The binder covers a largely hydrophobic patch on a bacterial [formate-C-acetyltransferase]-activating enzyme. On one side of the patch, a strand and a loop near the target's N-terminus present tyrosine, isoleucine and histidine side chains. On the other, a helical stretch presents phenylalanine and isoleucine among polar and charged residues. The binder is a 71-residue minibinder that meets this surface with its second and third helices.

Target sequence: MKGLIFNIQRYSIHDGGGIRTLVFFKGCPLKCPWCSNPESQNFEPEMVRIIDRCIHCKTCSLDEEECPSGAMTTFGTYMTVQEIVKEVQKDYIFYQTSGGGVTLSGGEVLSQWPFAVELLKELKRQGINTAIETSGQGPKDGLFQMTPYLDTVLYDFKIWNANQAKAILNGNMSVIIQNFEMLLNQDIKVIPRIPLIPGYTMQEENIKNIAQYLQTFDISEVHILPFHQYGRRKYEYLTKEYALRELSPPSDGEVNKIKTYLQSYQFDVVVGGL

Starting design: MEEELEDKFKLAEKLIKEIKEKGGEFKSKKAELFYKVYKKLKKDSKDNNEEVREDILEYLEQLLKILKEIR

In silico complex, binder last:
Amino acid sequence: MKGLIFNIQRYSIHDGGGIRTLVFFKGCPLKCPWCSNPESQNFEPEMVRIIDRCIHCKTCSLDEEECPSGAMTTFGTYMTVQEIVKEVQKDYIFYQTSGGGVTLSGGEVLSQWPFAVELLKELKRQGINTAIETSGQGPKDGLFQMTPYLDTVLYDFKIWNANQAKAILNGNMSVIIQNFEMLLNQDIKVIPRIPLIPGYTMQEENIKNIAQYLQTFDISEVHILPFHQYGRRKYEYLTKEYALRELSPPSDGEVNKIKTYLQSYQFDVVVGGL
Amino acid sequence: MEEELEDKFKLAEKLIKEIKEKGGEFKSKKAELFYKVYKKLKKDSKDNNEEVREDILEYLEQLLKILKEIR
């Protein structure tokens, strides 16, 4: 069994506690305009030209293997569980000393849930702390099958209004809510996260509705994730339109205002993840 | 080997201090986590086993590479 992975990012500190390796799954059912990983929205490997590397040779075949400069590359590689575990084990001392581990991210991990289950199982067998980042958009049975092998779930709440979530993100809020509540019945640490995107998620009513919902549960920790332009170059490489190309990140003042508002609900609020 | 380890530990400590002093909140948080790795490697380097010391040197070189990228 193989999973389609588009990146393995080492030495992250925002994504589940301690020093972690992130494994990025390709494929996502959502169409978030602010996505930092636009290559994840395609469920297949993608050949792209990294224009900064192109030497403009006159014999271009659009073939990665024949490109003399390495400008032609493929986003997305099929990997076995063993291949991934071999790579992430290189950093075991960093996990052990920091309380870190491996976080599955991407795209949407639920889009490849059978592979994710087998990967999480093997990571646990190796004594590695496990986490996923998820929108919750995916099969409940698939997410449930991951739960015995998960230490932490970072769970994103983006746009609360069901009609807006569908129209803007292609999100299904009833599925997302059902999956969240199922996770709360498991012996797993679940950390809600709210991306802060000006003009989309930062509206007062959106933050209020998410806070009021989360307050009904025994949840103490909430993360807020200010928008950044880290993915802009990827849109260029993929020749994808990027509506938020000119959007500035929220100011520190705007972020602190939302932090303080969420703290009034007695949440422990973390900015920028873990 | 012992001189090389000591020189690299000194450089790692210097880089951590520089990141904490000149970095923003994000970089300083990273430096604190990697300082935990630094302390573990330094403690383990007191072992007289040459194979252990060779392993520590490899991890320390990796730590230095990371710290230079953060800086």
């Amino acid at each position: 069994m193989k999973g389609l992975i588009f990146n393995i990012q080492r030495y992250s500190i925002h994504d589940g506690g301690g020093i972690r390796t992130l494994v990025f799954f390709k494929g996502c059912p959502l169409k978030c305009p602010w996505c930092s990983n636009p290559e994840s929205q395609n469920f297949e490997p993608e050949m792209v030209r990294i224009i900064d590397r192109c030497i403009h040779c006159k014999t271009c075949s659009l073939d990665e293997e024949e490109c003399p400069s390495g400008a032609m590359t493929t986003f997305g590689t099929y990997m076995t569980v063993q291949e991934i575990v071999k790579e992430v084990q290189k950093d075991y001392i960093f996990y052990q000393t920091s309380g870190g581990g491996v976080t599955l991210s991407g795209g949407e991990v639920l889009s490849q849930w059978p592979f994710a289950v087998e990967l999480l199982k093997e990571l646990k067998r190796q004594g590695i702390n496990t986490a996923i980042e998820t929108s919750g958009q995916g099969p409940k049975d698939g997410l449930f099958q991951m739960t015995p092998y998960l230490d932490t779930v970072l769970y994103d709440f983006k746009i609360w209004n069901a009609n807006q979530a569908k129209a803007i993100l292609n999100g299904n809020m009833s599925v997302i809510i059902q999956n969240f509540e199922m996770l709360l019945n498991q012996d797993i640490k679940v950390i809600p996260r709210i991306p802060l995107i000006p003009g989309y998620t930062m509206q007062e009513e959106n933050i209020k509705n998410i806070a009021q919902y989360l307050q009904t549960f025994d949840i103490s920790e909430v993360h807020i994730l200010p928008f950044h332009q880290y993915g802009r170059r990827k849109y260029e490489y993929l020749t994808k339109e990027y509506a938020l190309r000119e959007l500035s990140p929220p100011s520190d003042g705007e972020v602190n205002k939302i932090k303080t508002y969420l703290q009034s609900y007695q949440f422990d609020v973390v900015v920028g993840g873990l | 080997m012992e001189e090389e380890l000591e020189d690299k530990f000194k450089l790692a400590e210097k880089l951590i201090k520089e990141i904490k002093e000149k970095g923003g909140e994000f970089k300083s948080k990273k430096a604190e986590l990697f300082y935990k790795v630094y302390k573990k490697l330094k403690k383990d380097s007191k072992d007289n086993n040459e194979e252990v010391r060779e392993d520590i040197l490899e991890y320390l070189e990796q730590l230095l590479k990371i710290l230079k990228e953060i800086r």

All structures and effects on binding described here are computed predictions, not laboratory measurements. Each trial edits the current lead, which at first is the starting design. Edited positions always belong to the binder.

## Trial 1: F34→L and K40→L

Both edits fall in helix 2, where F34 rests against target Y11, I19 and F94, and K40 touches target T97. The double substitution reduces predicted affinity for the target, and neither edit is kept.

The variant cannot be placed reliably on the target, so its contacts are unknown. Leucine may fill the hydrophobic space at position 34 less well than phenylalanine, but losing the lysine could also be responsible.

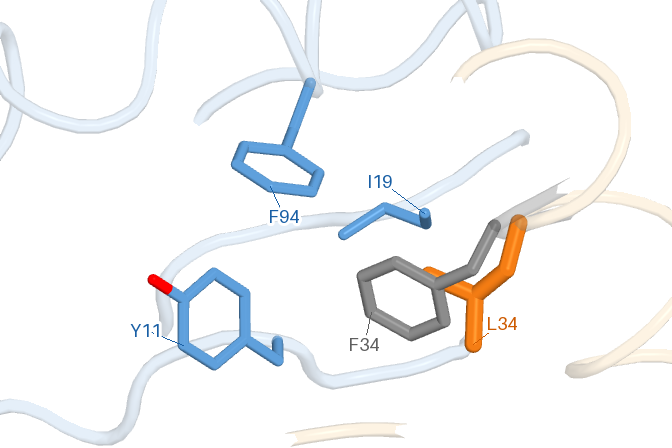
F34→L beside target Y11, I19 and F94, with the old side chain gray, the new one orange and target residues blue, as in all close-ups. Each close-up shows one of several predicted models, with close polar atoms joined by dashes; a bond that most other predictions lack is treated as absent in the text.

## Trial 2: K30→E and L33→F

In helix 2, K30 lies against target I13, and L33 fits against I13, G18 and I19 of the target's loop. In this variant, modelled recognition of the target is poorer than in the current lead, and the edits are dropped.

No dependable binding arrangement emerges. A rigid ring may be too bulky beside the loop, or the charge reversal at position 30 may be unfavorable; the trial cannot separate the two.

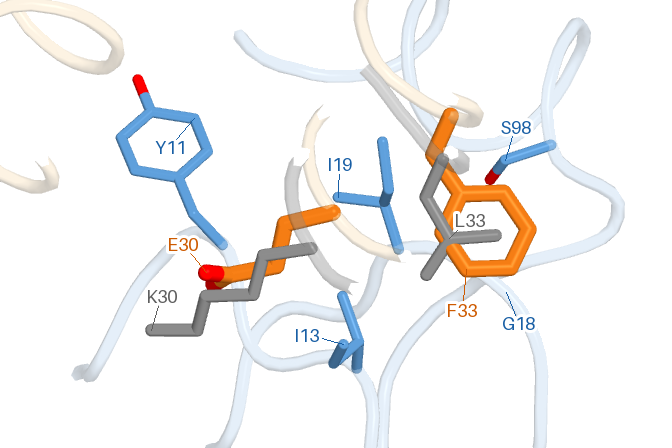
L33→F and K30→E with target Y11, I13, G18, I19 and S98.

## Trial 3: I66→V

I66, in helix 3, contacts the target's aromatic Y11 and F94. When I66→V is introduced, predicted binding holds about steady, and the current lead stays as it is.

Valine, one carbon smaller, keeps the contact with target Y11 but no longer reaches F94. That lost contact apparently contributes little here.

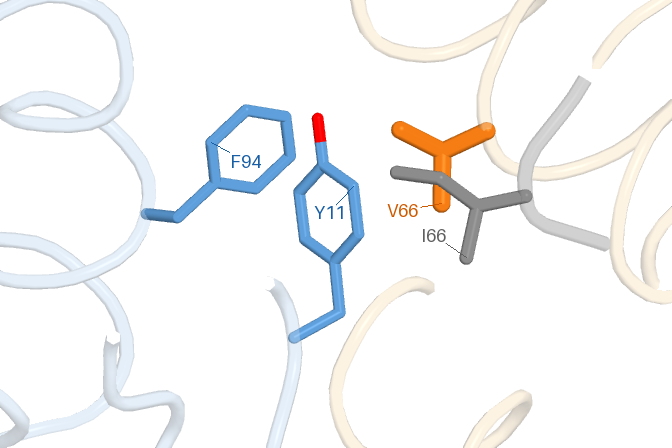
I66→V with target Y11 and F94.

## Trial 4: F26→Y

F26, in helix 2, sits against I13 and H14 of the target's loop. For the F26→Y variant, the binding prediction comes out roughly level with the current lead, so the edit is not adopted.

Tyrosine touches the same residues. Its ring probably does the same job, with the added hydroxyl making little difference.

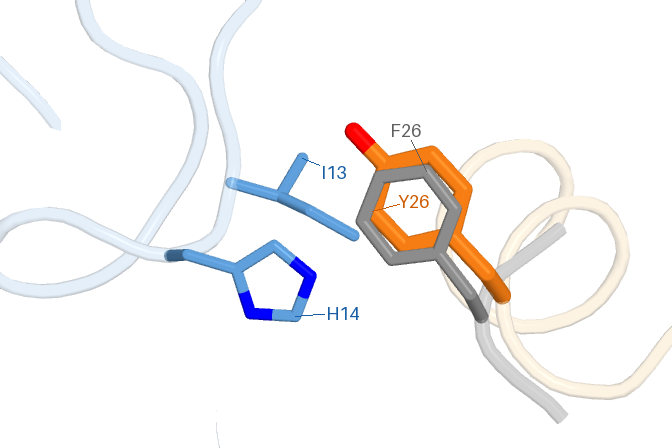
F26→Y next to target I13 and H14.

## Trial 5: F34→E

This edit puts an acidic side chain in place of the helix 2 ring that contacts target Y11, I19 and F94. The variant's predicted affinity sinks far below that of the current lead, and F34 stays.

The binder has no convincing position on the target. Because the edit stands alone, the loss traces to position 34. The likely cause is that glutamate gives up hydrophobic packing and would have to shed water from its charge in a mostly nonpolar site.

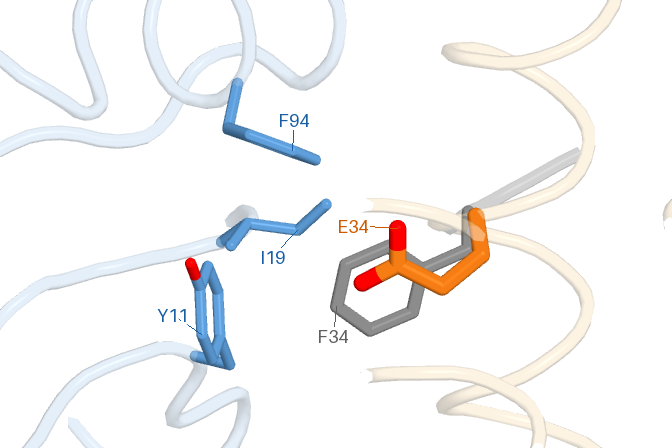
F34→E, laid onto the earlier design's pose, with target Y11, I19 and F94.

## Trial 6: Q62→R

Q62, in helix 3, hydrogen-bonds to target Y11 and D91 and leans on F94. Against the current lead, Q62→R wins on predicted binding, and the variant becomes the current lead.

Arginine forms a salt bridge with target D91 and a hydrogen bond to the backbone of target K90. These plausibly outweigh both the lost contacts with Y11 and F94 and the closeness of another positive charge, target R10.

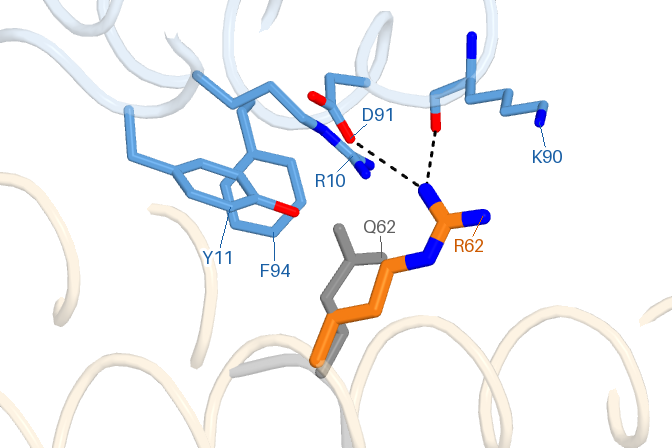
Q62→R among target R10, Y11, K90, D91 and F94.

## Trial 7: D7→E and Y59→S

D7, in helix 1, has no lasting contact with the target, while Y59, in helix 3, rests on target I93. The paired substitution enhances predicted affinity, and both edits are carried forward.

E7 also makes no lasting contact, and S59 only grazes target I93 and F94. Elsewhere, binder L63 now meets target F94, binder I66 leaves it, and binder R62 is no longer close to target R10. Removing the bulky tyrosine may let helix 3 settle more favorably, although neither edit is tested alone.

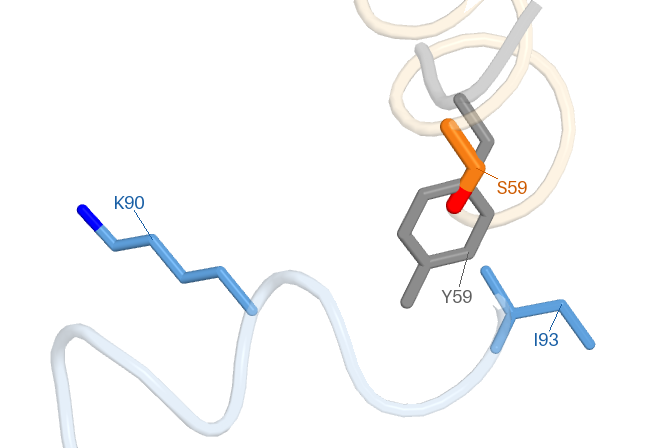
Y59→S with target K90 and I93.

## Trial 8: I66→V

The edit from trial 3 returns in a lead where I66 touches only target Y11. In the I66→V variant, computed recognition of the target is improved over the current lead, and valine is kept.

V66 likewise touches only Y11, so the contacts do not explain the gain. An edit that is neutral in one design can evidently matter once other positions have changed.

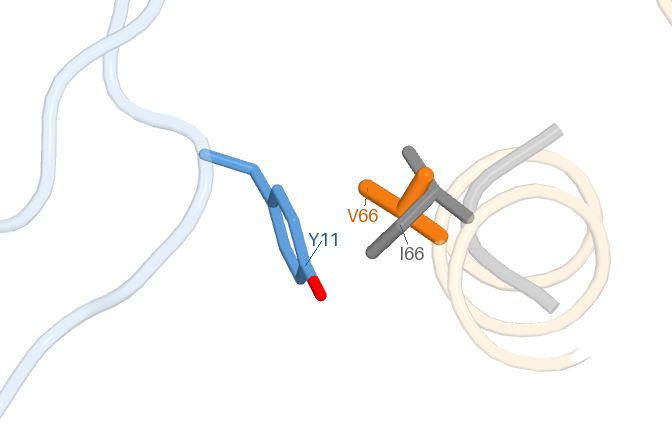
I66→V beside target Y11.

## Trial 9: F34→V and V66→T

F34 lies against target Y11, I19 and F94, and V66 meets the same Y11 from helix 3. When both edits enter the current lead, predicted binding declines sharply, and they are discarded.

The modelled complex is too uncertain to show contacts. Valine removes much of the bulk at position 34, and threonine swaps a methyl group for a hydroxyl at position 66. Either could weaken the hydrophobic packing around target Y11.

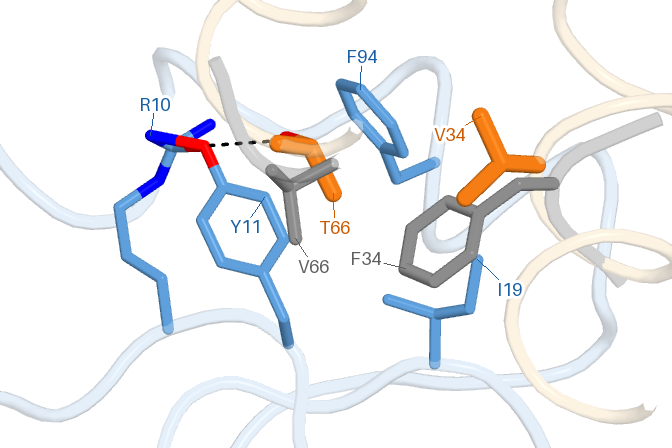
F34→V and V66→T with target R10, Y11, I19 and F94.

## Trial 10: L33→F and R62→S

L33 now contacts target I13 and I19. R62 lies along target K90, hydrogen-bonds to its backbone and pairs with target D91. The binding prediction for this variant shows a large loss relative to the current lead, which is retained.

No trustworthy placement is found. Serine is short and uncharged, so it cannot replace the salt bridge. L33→F also appears in the loss in trial 2, which suggests crowding at the loop, but it has a companion edit both times.

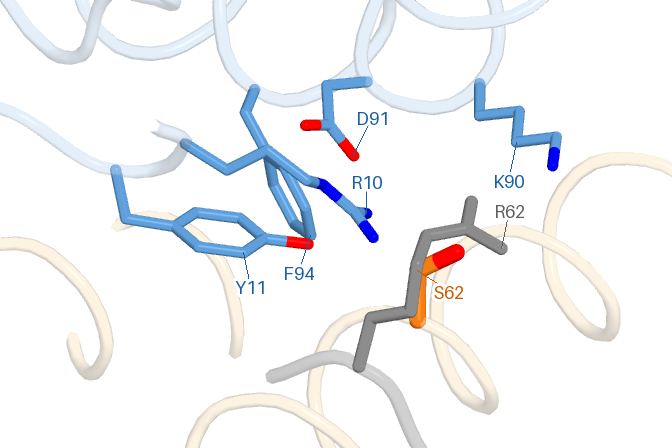
R62→S among target R10, Y11, K90, D91 and F94.

## Trial 11: F26→E

In the current lead, F26 rests on L274 at the target's C-terminus instead of on the loop. The F26→E variant's expected affinity stays about level with the lead's, and the edit is not taken up.

Glutamate only brushes target H14 and L274. The same substitution that is so costly at position 34 is tolerated here, probably because position 26 lies at the rim, where a charge can remain in water.

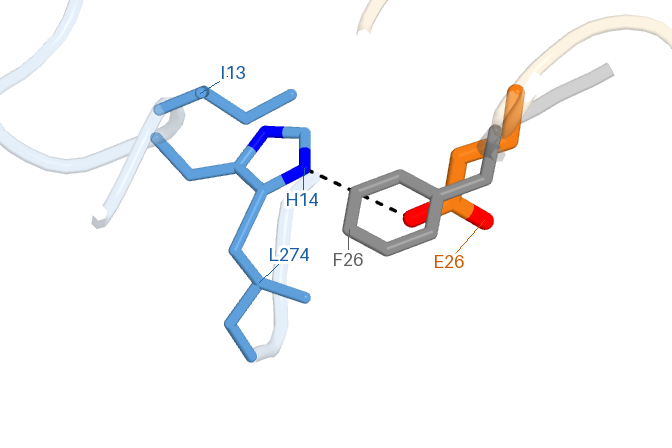
F26→E with target I13, H14 and L274.

## Trial 12: F26→V

Here a small, branched side chain replaces the ring that touches target L274. Against the current lead, F26→V roughly ties on predicted binding, so F26 remains.

Valine preserves the contact with L274. With tyrosine, glutamate and valine all about neutral, the interface seems to depend little on this side chain.

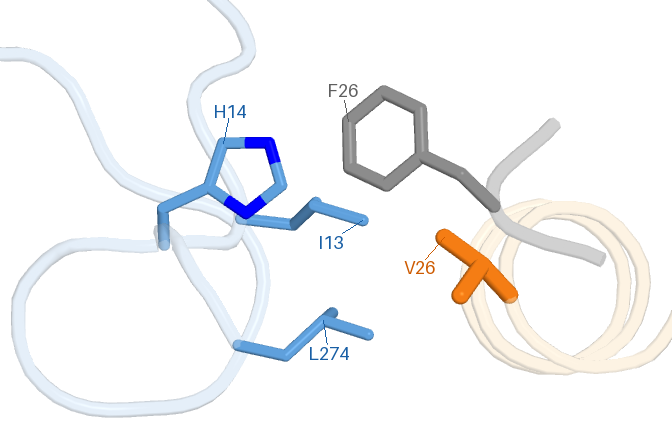
F26→V with target I13, H14 and L274.

## Trial 13: K40→L and V66→M

K40 now reaches from helix 2 to target I93 and T97, and V66 sits against target Y11. Together, the substitutions greatly reduce predicted affinity, and neither is kept.

The prediction settles on no clear binding arrangement. Methionine may be too long for the space beside Y11, or leucine may lack the reach and water-friendly tip of lysine. K40→L is shared with the loss in trial 1, but neither trial isolates it.

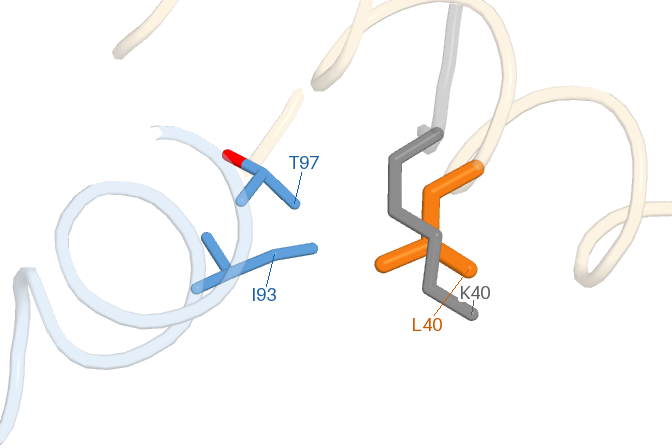
K40→L next to target I93 and T97.

## Trial 14: K29→E and F34→M

Both edits are in helix 2. K29, which touches target I13 and L274 in the starting design, has no stable contact in the current lead, while F34 still meets target Y11, I19 and F94. In this variant, predicted recognition of the target is improved, and both edits join the current lead.

E29 lies against target I13 and H14 and hydrogen-bonds to H14. M34 keeps target I19 and F94 but gives up Y11, while binder K30 now touches Y11 and hydrogen-bonds to its backbone. Flexible methionine may preserve the hydrophobic packing while helix 2 adds polar contacts along the strand and loop. The gain cannot be assigned to either edit alone.

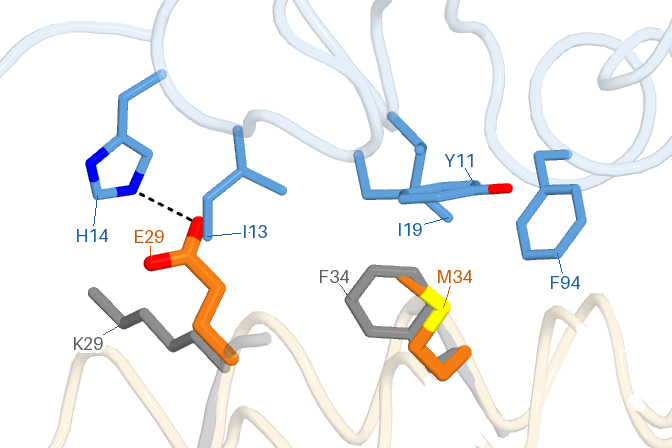
F34→M and K29→E with target Y11, I13, H14, I19 and F94.

## The resulting design

The trial 14 variant is the best design overall, with predicted binding far better than that of the start and a confidently modelled interface. It carries D7→E, K29→E, F34→M, Y59→S, Q62→R and I66→V.

Final sequence: MEEELEEKFKLAEKLIKEIKEKGGEFKSEKAELMYKVYKKLKKDSKDNNEEVREDILESLERLLKVLKEIR

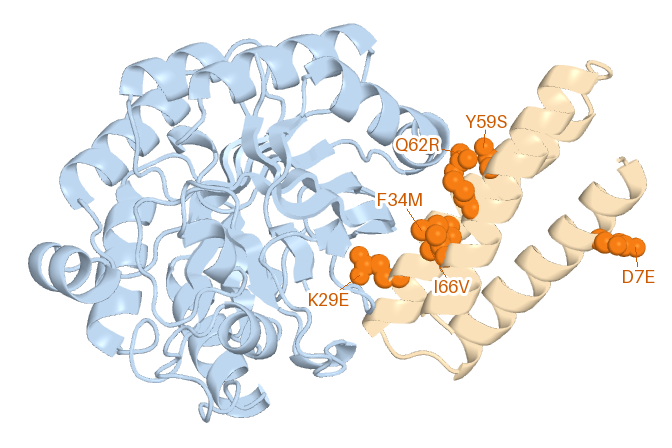
The whole final complex, with the target pale blue, the binder pale orange and the side chains that differ from the start as orange spheres.

## What this target wants from a binder

The predictions favor a hydrophobic center. Binder L33 covers target I13, G18 and I19, binder M34 spans target I19 and F94, and binder V37 and L63 also gather around F94. Farther along helix 2, K36, K40 and L41 between them cover target I93 and T97. Position 34 appears to need a large nonpolar side chain, such as phenylalanine or methionine. At position 66, compact valine suits target Y11, though its advantage depends on the rest of the design.

Around that center, the predictions favor well-matched polar groups. The clearest is arginine at position 62, paired with target D91 and the backbone of K90. Glutamate at position 29, bonded to target H14, and a small residue at position 59 each belong to a favorable pair of edits. Lysine at position 30 supplies a hydrogen bond to the backbone of target Y11, and position 26 accepts varied side chains.

The clearest thing to avoid is a negative charge at position 34. Predicted binding also falls in variants with leucine or valine at 34, glutamate at 30, phenylalanine at 33, leucine at 40, serine at 62, or threonine or methionine at 66, although each of these is seen only alongside another edit.